Student: The target is the NadR/Ttd14 AAA domain-containing protein from Archaea.

Target sequence: MHKIPFIGAHGIRKTTYCHEIIFNLKKRGINADYLGEVARDSPFPVNEETTEHSQRWILHTQISRELEFESRNPDVLVCDRGVLDNYAYYVRAFGRNPVLDALVREHSRTYSAIFKIPVTNLDIEDDGFRSTSKSFQKEIDDIVDSLLSEFRIKYISFRNIESTLRHITSEVLGR

Starting binder: MSERERRLEEEEREVRERIEELPPEDQEIMREFLRLILEDEEVYAEGGPDREERGVRLNYRAAKVLARYYRRRR

Tutor: All structures and outcomes here are computed, not measured, and real binding may differ.

Student: The first round edits the binder with E11R+R18I. E11 lies against target T51 and H53, hydrogen bonding to H53 and the backbone of target E52, while R18 touches target P45. Say whether the pair raises predicted binding.

Tutor: It doesn't; it lowers it. The variant has no reliable placement, so contacts can't explain the drop, though reversing the charge at 11 may spoil its hydrogen bonds. The starting design remains our template, the best so far, on which edits are made.

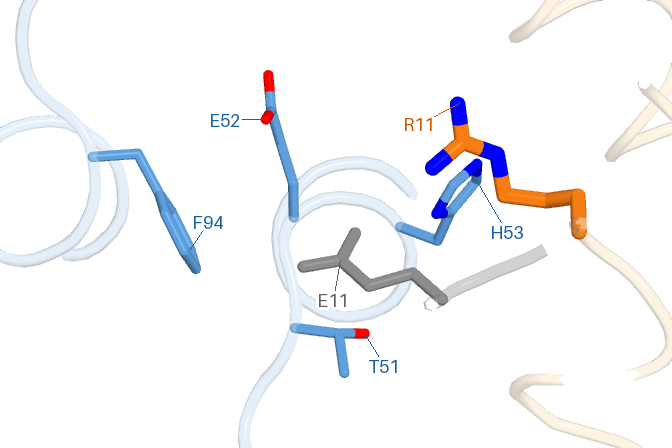
E11R laid onto the earlier design's pose near target T51, E52, H53 and F94, with the old side chain gray, the new one orange and target residues blue. The close-ups each come from a single predicted structure, whose polar contacts are dashed; the description keeps to bonds found in a majority of the models.

Student: In the binder's third helix, N59 hydrogen bonds to target H60 and touches L103, while A63 sits against target I63 and S64. Is the N59M+A63I variant predicted to bind more strongly?

Tutor: No, it appears to bind far more weakly. Its position on the target is uncertain. Both side chains grow and the asparagine's polar amide goes, so crowding or lost hydrogen bonding could be responsible.

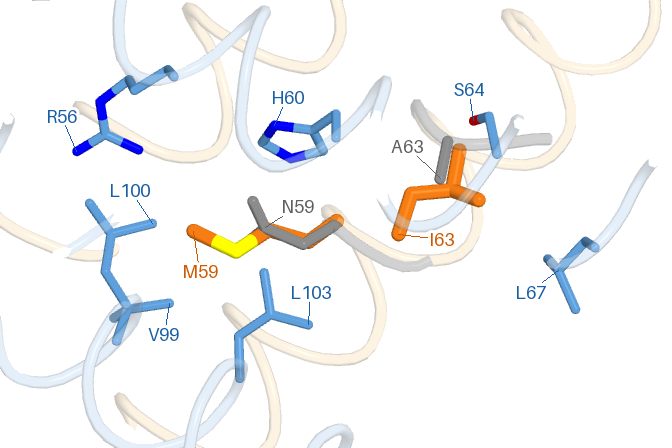
N59M+A63I among target H60, S64, L67 and L103.

Student: Binder R18 touches target P45, and binder E52 meets target A102 and forms a salt bridge with R105. Good or bad for binding: R18H+E52F?

Tutor: Bad, by the prediction. H18 rests on target F44 and P45, while F52 leaves target A102 and R105 for P98 and V99. An acid may suit position 52 better than a large ring, but either edit could carry the cost.

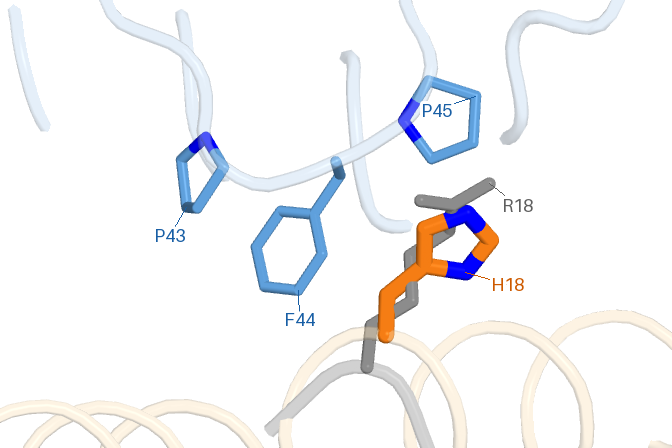
R18H beside target P43, F44 and P45.

Student: Binder E14 has no lasting contact, whereas Y60 nestles against target I63, L103 and H107, hydrogen bonding to that histidine. Is the E14D+Y60F variant a stronger binder than the template?

Tutor: No, it is predicted to be weaker, and no trustworthy arrangement emerges. Phenylalanine lacks the hydroxyl that can bond to target H107, a plausible cause, although E14D comes with it.

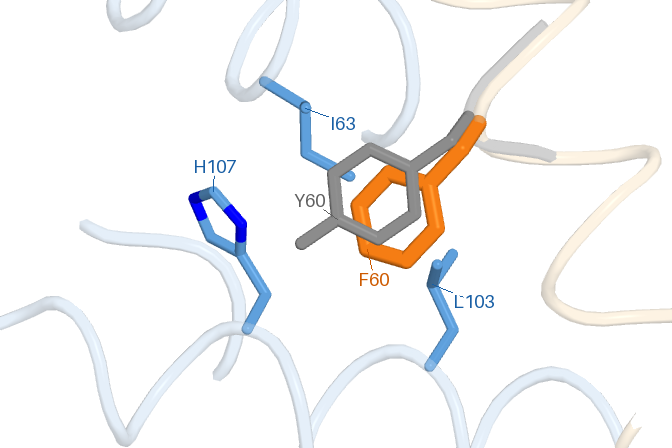
Y60F with target I63, L103 and H107.

Student: E52M+N59Y replaces the binder's glutamate at target A102 and R105 and its asparagine at target H60 and L103. Can you tell me whether it improves or worsens binding?

Tutor: It is expected to worsen it. The modelled complex is too uncertain to read contacts from. Tyrosine may be too bulky at 59, but the loss of the acid at 52 confounds that reading.

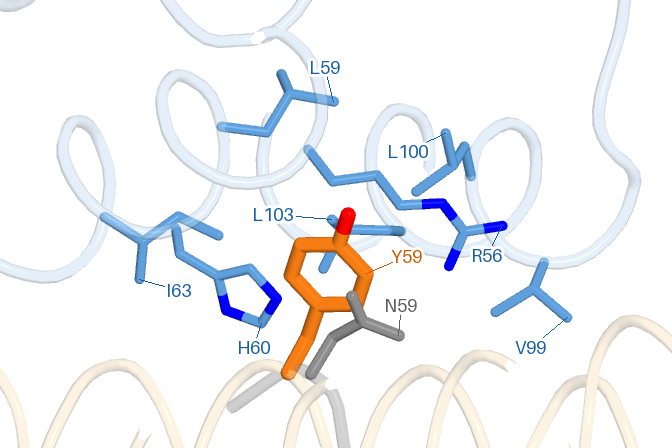
N59Y surrounded by target R56, H60, I63 and L103.

Student: Next is E14R+F33Y. Binder E14 has no steady partner, and F33, in the second helix, lies against target W57 and H60. Say whether this raises predicted binding.

Tutor: It does, by a large margin, and both edits enter the template. Y33 keeps the ring contacts and adds hydrogen bonds to target H60 and the W57 backbone, while R14 only grazes target T51. Elsewhere, binder R7 reaches target F94, binder I37 meets target H53, and binder R4 nears the like-charged target R56. The new hydroxyl seems the likeliest contributor, adding polar bonds without sacrificing packing, but it isn't tested alone.

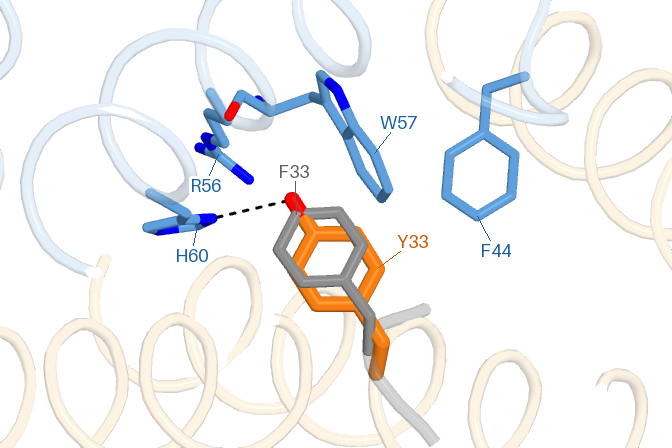
F33Y next to target F44, R56, W57 and H60.

Student: Binder E11 now touches target T51, E52 and H53, hydrogen bonding to the E52 and H53 backbone and the H53 side chain. Is the E11K variant predicted to bind more strongly?

Tutor: No, it appears to bind far more weakly. K11 finds no stable contact, and binder R4 and R7 lose their salt bridges to target E52. A carboxylate can accept hydrogen bonds from backbone amides exposed at the start of a helix, and lysine cannot. This lone edit suggests that E11 anchors the binder's first helix there.

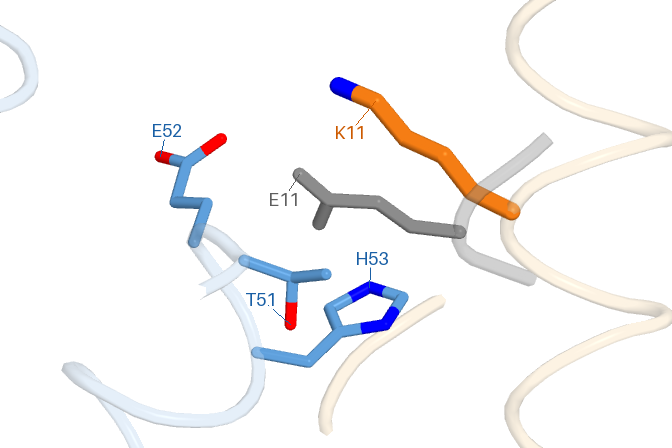
E11K facing target T51, E52 and H53.

Student: Binder Y44 leans on target N97 and P98. Good or bad for binding: Y44E?

Tutor: Good, in the prediction, so E44 joins the template. It forms a salt bridge with target R56 and a hydrogen bond with N97. Matching the arginine's charge apparently outweighs the ring's packing, even though binder E11 loses its bond to the side chain of target H53 and binder V15 loses touch with that residue.

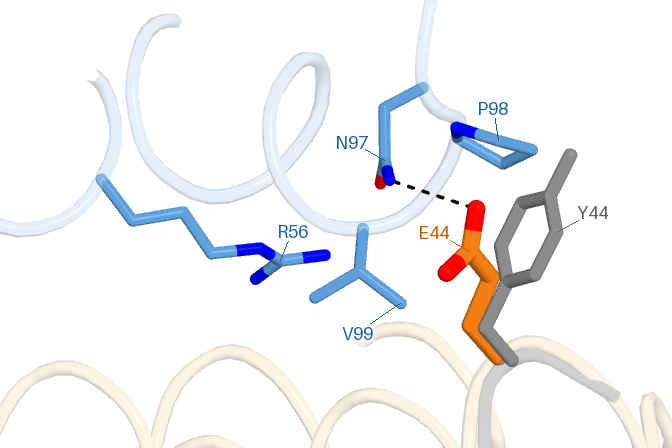
Y44E near target R56, N97, P98 and V99.

Student: Binder R7 pairs with target E52 and touches F94, while binder I37 touches target H53. Is the R7H+I37L variant a stronger binder than the template?

Tutor: No, weaker, as modelled. H7 holds no steady contact, L37 touches target H53 and R56, and binder Y70 loses a hydrogen bond to target T61. Histidine, shorter and mostly neutral, probably can't replace arginine's salt bridge, though L37 may also cost something.

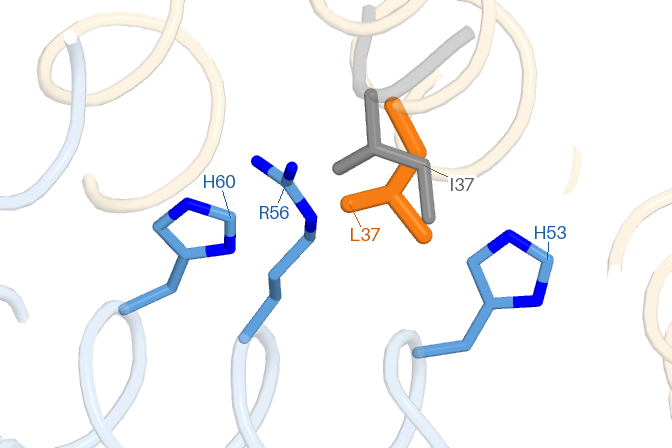
I37L alongside target H53, R56 and H60.

Student: Binder E44 bonds to target R56 and N97, and binder N59 bonds to target H60 and touches L103. Can you tell me whether E44Y+N59D improves or worsens binding?

Tutor: It worsens predicted binding. Y44 returns to target N97 and P98 without the salt bridge, while D59 keeps the asparagine's contacts. Undoing the earlier gain at 44 may be explanation enough, so this says little about aspartate at 59.

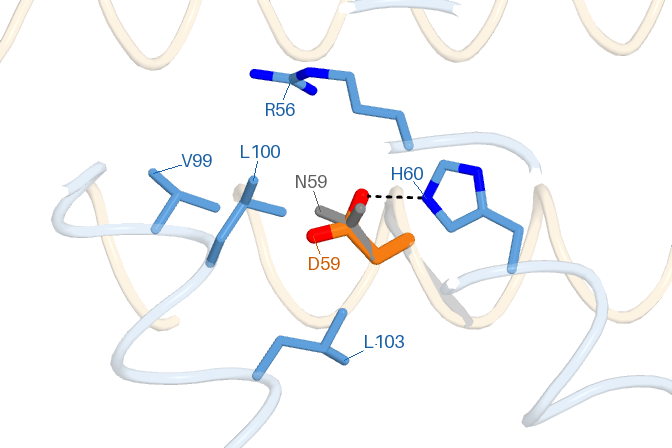
N59D amid target R56, H60, L100 and L103.

Student: E11T+E52M replaces the binder's glutamate on the backbone of target E52 and H53, and its glutamate at target A102 and R105. Say whether this raises predicted binding.

Tutor: It doesn't; it lowers it sharply. T11 merely touches target H53, and M52 shifts to target P98 and V99. Binder R4 and R7 again let go of target E52, and new contacts elsewhere don't compensate. The resemblance to E11K points toward position 11, without clearing M52.

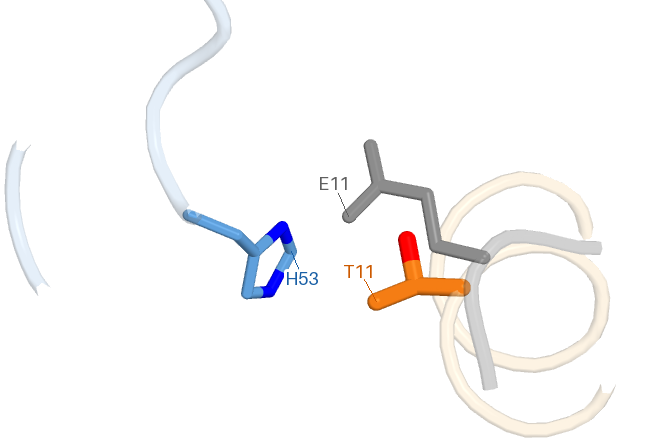
E11T by target H53, with the old binder laid onto the new pose.

Student: Binder I37 touches target H53, and binder Y70 lies against target D41 and T61, hydrogen bonding to T61. Is the I37V+Y70F variant predicted to bind more strongly?

Tutor: Yes, it appears to, and the template takes both edits. V37 just brushes target H53, R56 and H60, F70 settles against target W57 and T61, and binder E11 regains its bond to the target H53 side chain. A plain ring may suit the tryptophan, or the smaller valine may ease the fit; their shares can't be separated.

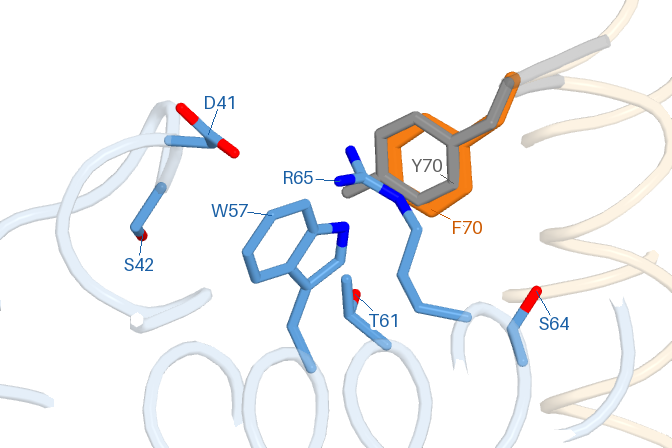
Y70F with target D41, W57, T61 and R65.

Student: Binder E44 now touches target V99 as well as bonding to R56 and N97. Good or bad for binding: E44Y alone?

Tutor: Bad, as computed. Y44 only rests on target P98, with the salt bridge and hydrogen bond gone. This reversal supports the idea that the patch around target R56 prefers an acid to a ring.

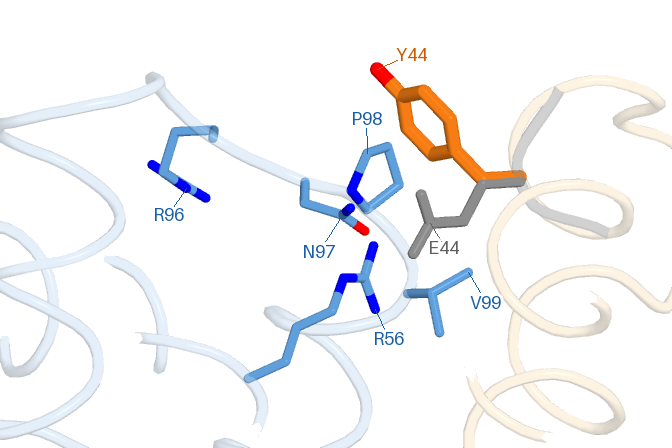
E44Y beside target R56, N97, P98 and V99.

Student: Binder E11 hydrogen bonds to target E52 and H53, and binder F70 contacts target W57 and T61. Is the E11T+F70W variant a stronger binder than the template?

Tutor: No, it is predicted to be far weaker. W70 spreads across target D41, T61, S64, R65 and E68, hydrogen bonding to S64. But T11 touches only target W57, and binder R7 loses target E52 and F94. The missing anchor probably dominates, leaving tryptophan's own effect unknown.

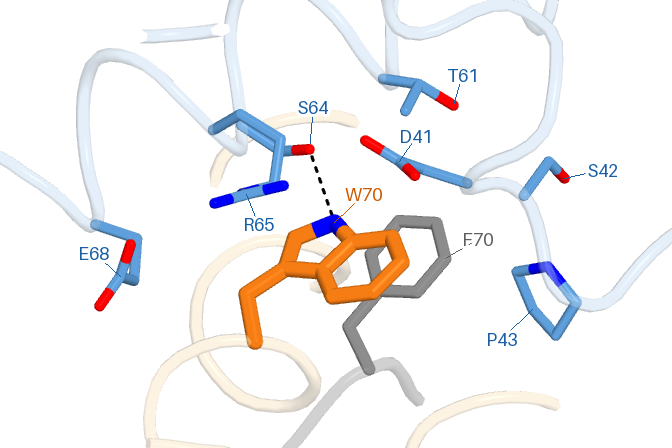
F70W among target D41, T61, S64, R65 and E68.

Student: Binder E11 holds the target's T51 to H53 stretch, while its neighbor E12 scarcely reaches target H53. Can you tell me whether E11V+E12D improves or worsens binding?

Tutor: It is expected to worsen it. V11 touches target H53 and D12 touches target T51, but the salt bridges from binder R4 and R7 to target E52 vanish. Valine's side chain cannot hydrogen bond, and an acid next door seems no substitute.

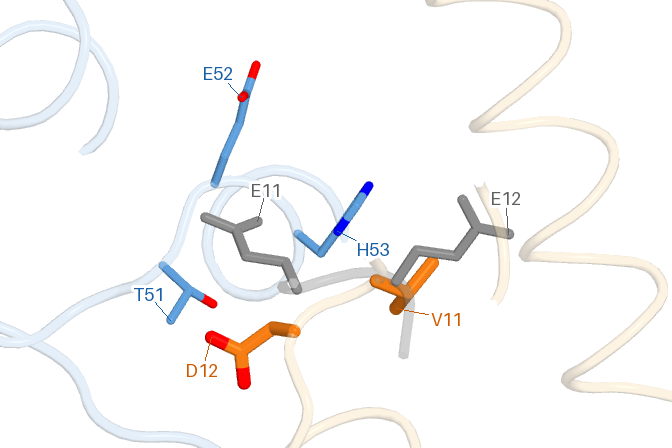
E11V+E12D opposite target T51, E52 and H53.

Student: Binder Y33 sits against target W57 and H60 and hydrogen bonds to H60. Say whether Y33L raises predicted binding.

Tutor: It doesn't; it lowers it. L33 keeps target W57 but loses H60. Binder F70 also slips off target W57, and binder R18 loses a bond to the backbone of target P43. Hydrophobicity alone seems insufficient here: tyrosine offers both a ring and a polar tip.

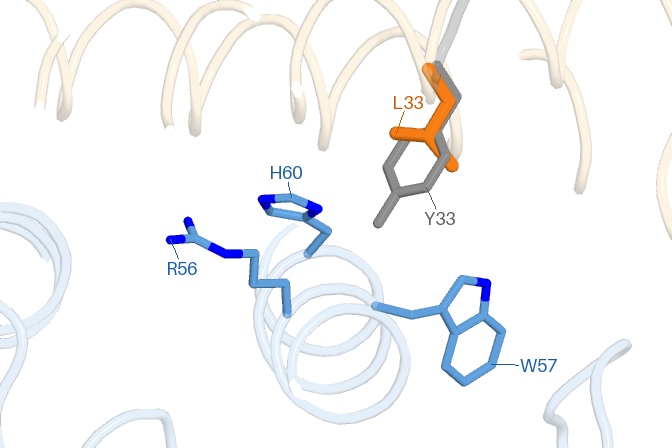
Y33L near target R56, W57 and H60.

Student: Binder E52 touches target A102 and pairs with R105. Is the E52D variant predicted to bind more strongly?

Tutor: No, it appears comparable, so the template keeps its glutamate. The shorter D52 stays on target A102 without the salt bridge, suggesting that the bridge itself matters little. The earlier hydrophobic replacements also gave up A102 and the charge, and always came with another edit.

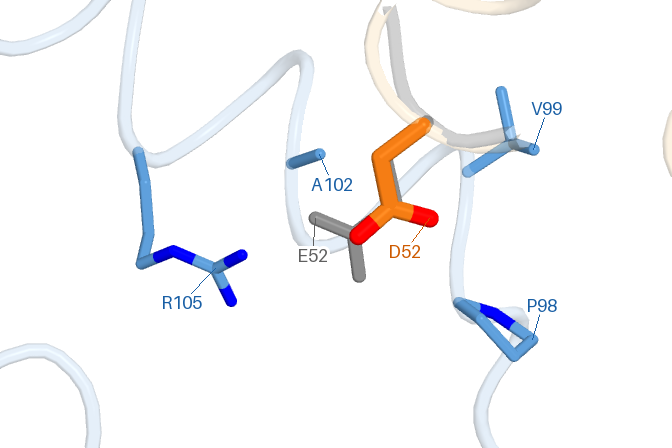
Binder E52D next to target P98, V99, A102 and R105.

Student: Binder R7 engages target E52 and F94, and binder E11 touches target T51 and bonds to E52 and H53. Good or bad for binding: R7V+E11T?

Tutor: Very bad, in the prediction. V7 has no lasting partner, and T11 touches target T51 and H53 without hydrogen bonding. Both edits remove polar links to the same spot, which mere contact apparently can't replace.

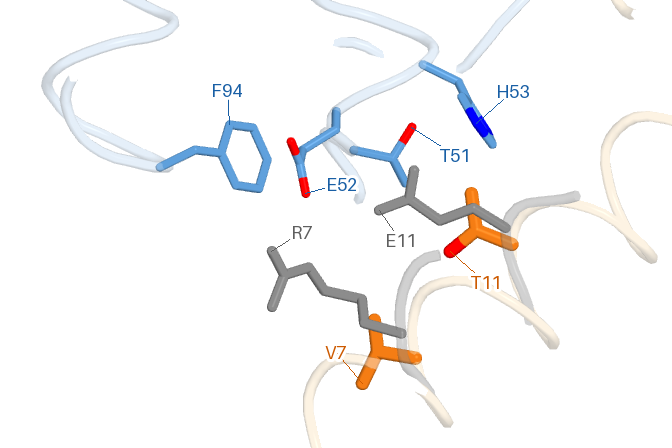
R7V+E11T with target T51, E52, H53 and F94.

Student: Which design is best overall?

Tutor: The one carrying E14R+F33Y+I37V+Y44E+Y70F, which has a confidently modelled interface and is predicted to bind far better than the start.

Its sequence: MSERERRLEEEERRVRERIEELPPEDQEIMREYLRLVLEDEEVEAEGGPDREERGVRLNYRAAKVLARYFRRRR

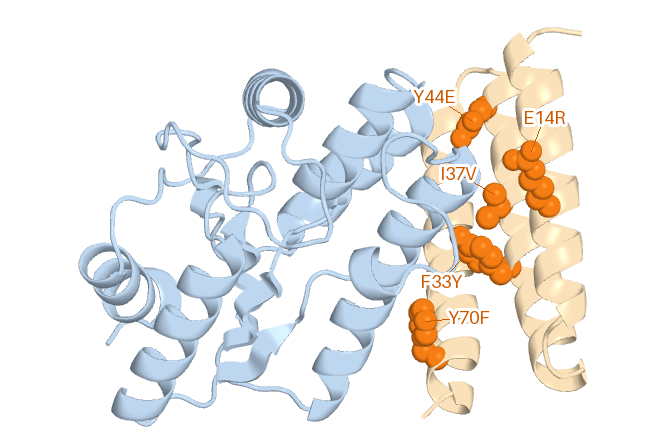
The whole final complex, with the target pale blue, the binder pale orange and side chains that differ from the start as orange spheres.

Student: What does this target want from a binder?

Tutor: Most clearly, the predictions favor glutamate at binder position 11, bonding to the backbone of target E52 and H53, with binder R4 and R7 pairing with target E52. In the second helix, they favor tyrosine at 33 against target W57 and H60, and glutamate at 44, which joins binder D40 at target R56. Valine at 37 and phenylalanine at 70 are favored as a pair, while arginine at 14 may simply be a passenger.

On weaker evidence from paired edits, they favor keeping a compact polar residue at 59 by target H60, tyrosine at 60 by target H107, and alanine at 63. Either acid serves at binder position 52.

They disfavor leucine at 33, tyrosine at 44 and, above all, replacing E11: every variant that does so fares worse, even when it gains contacts elsewhere.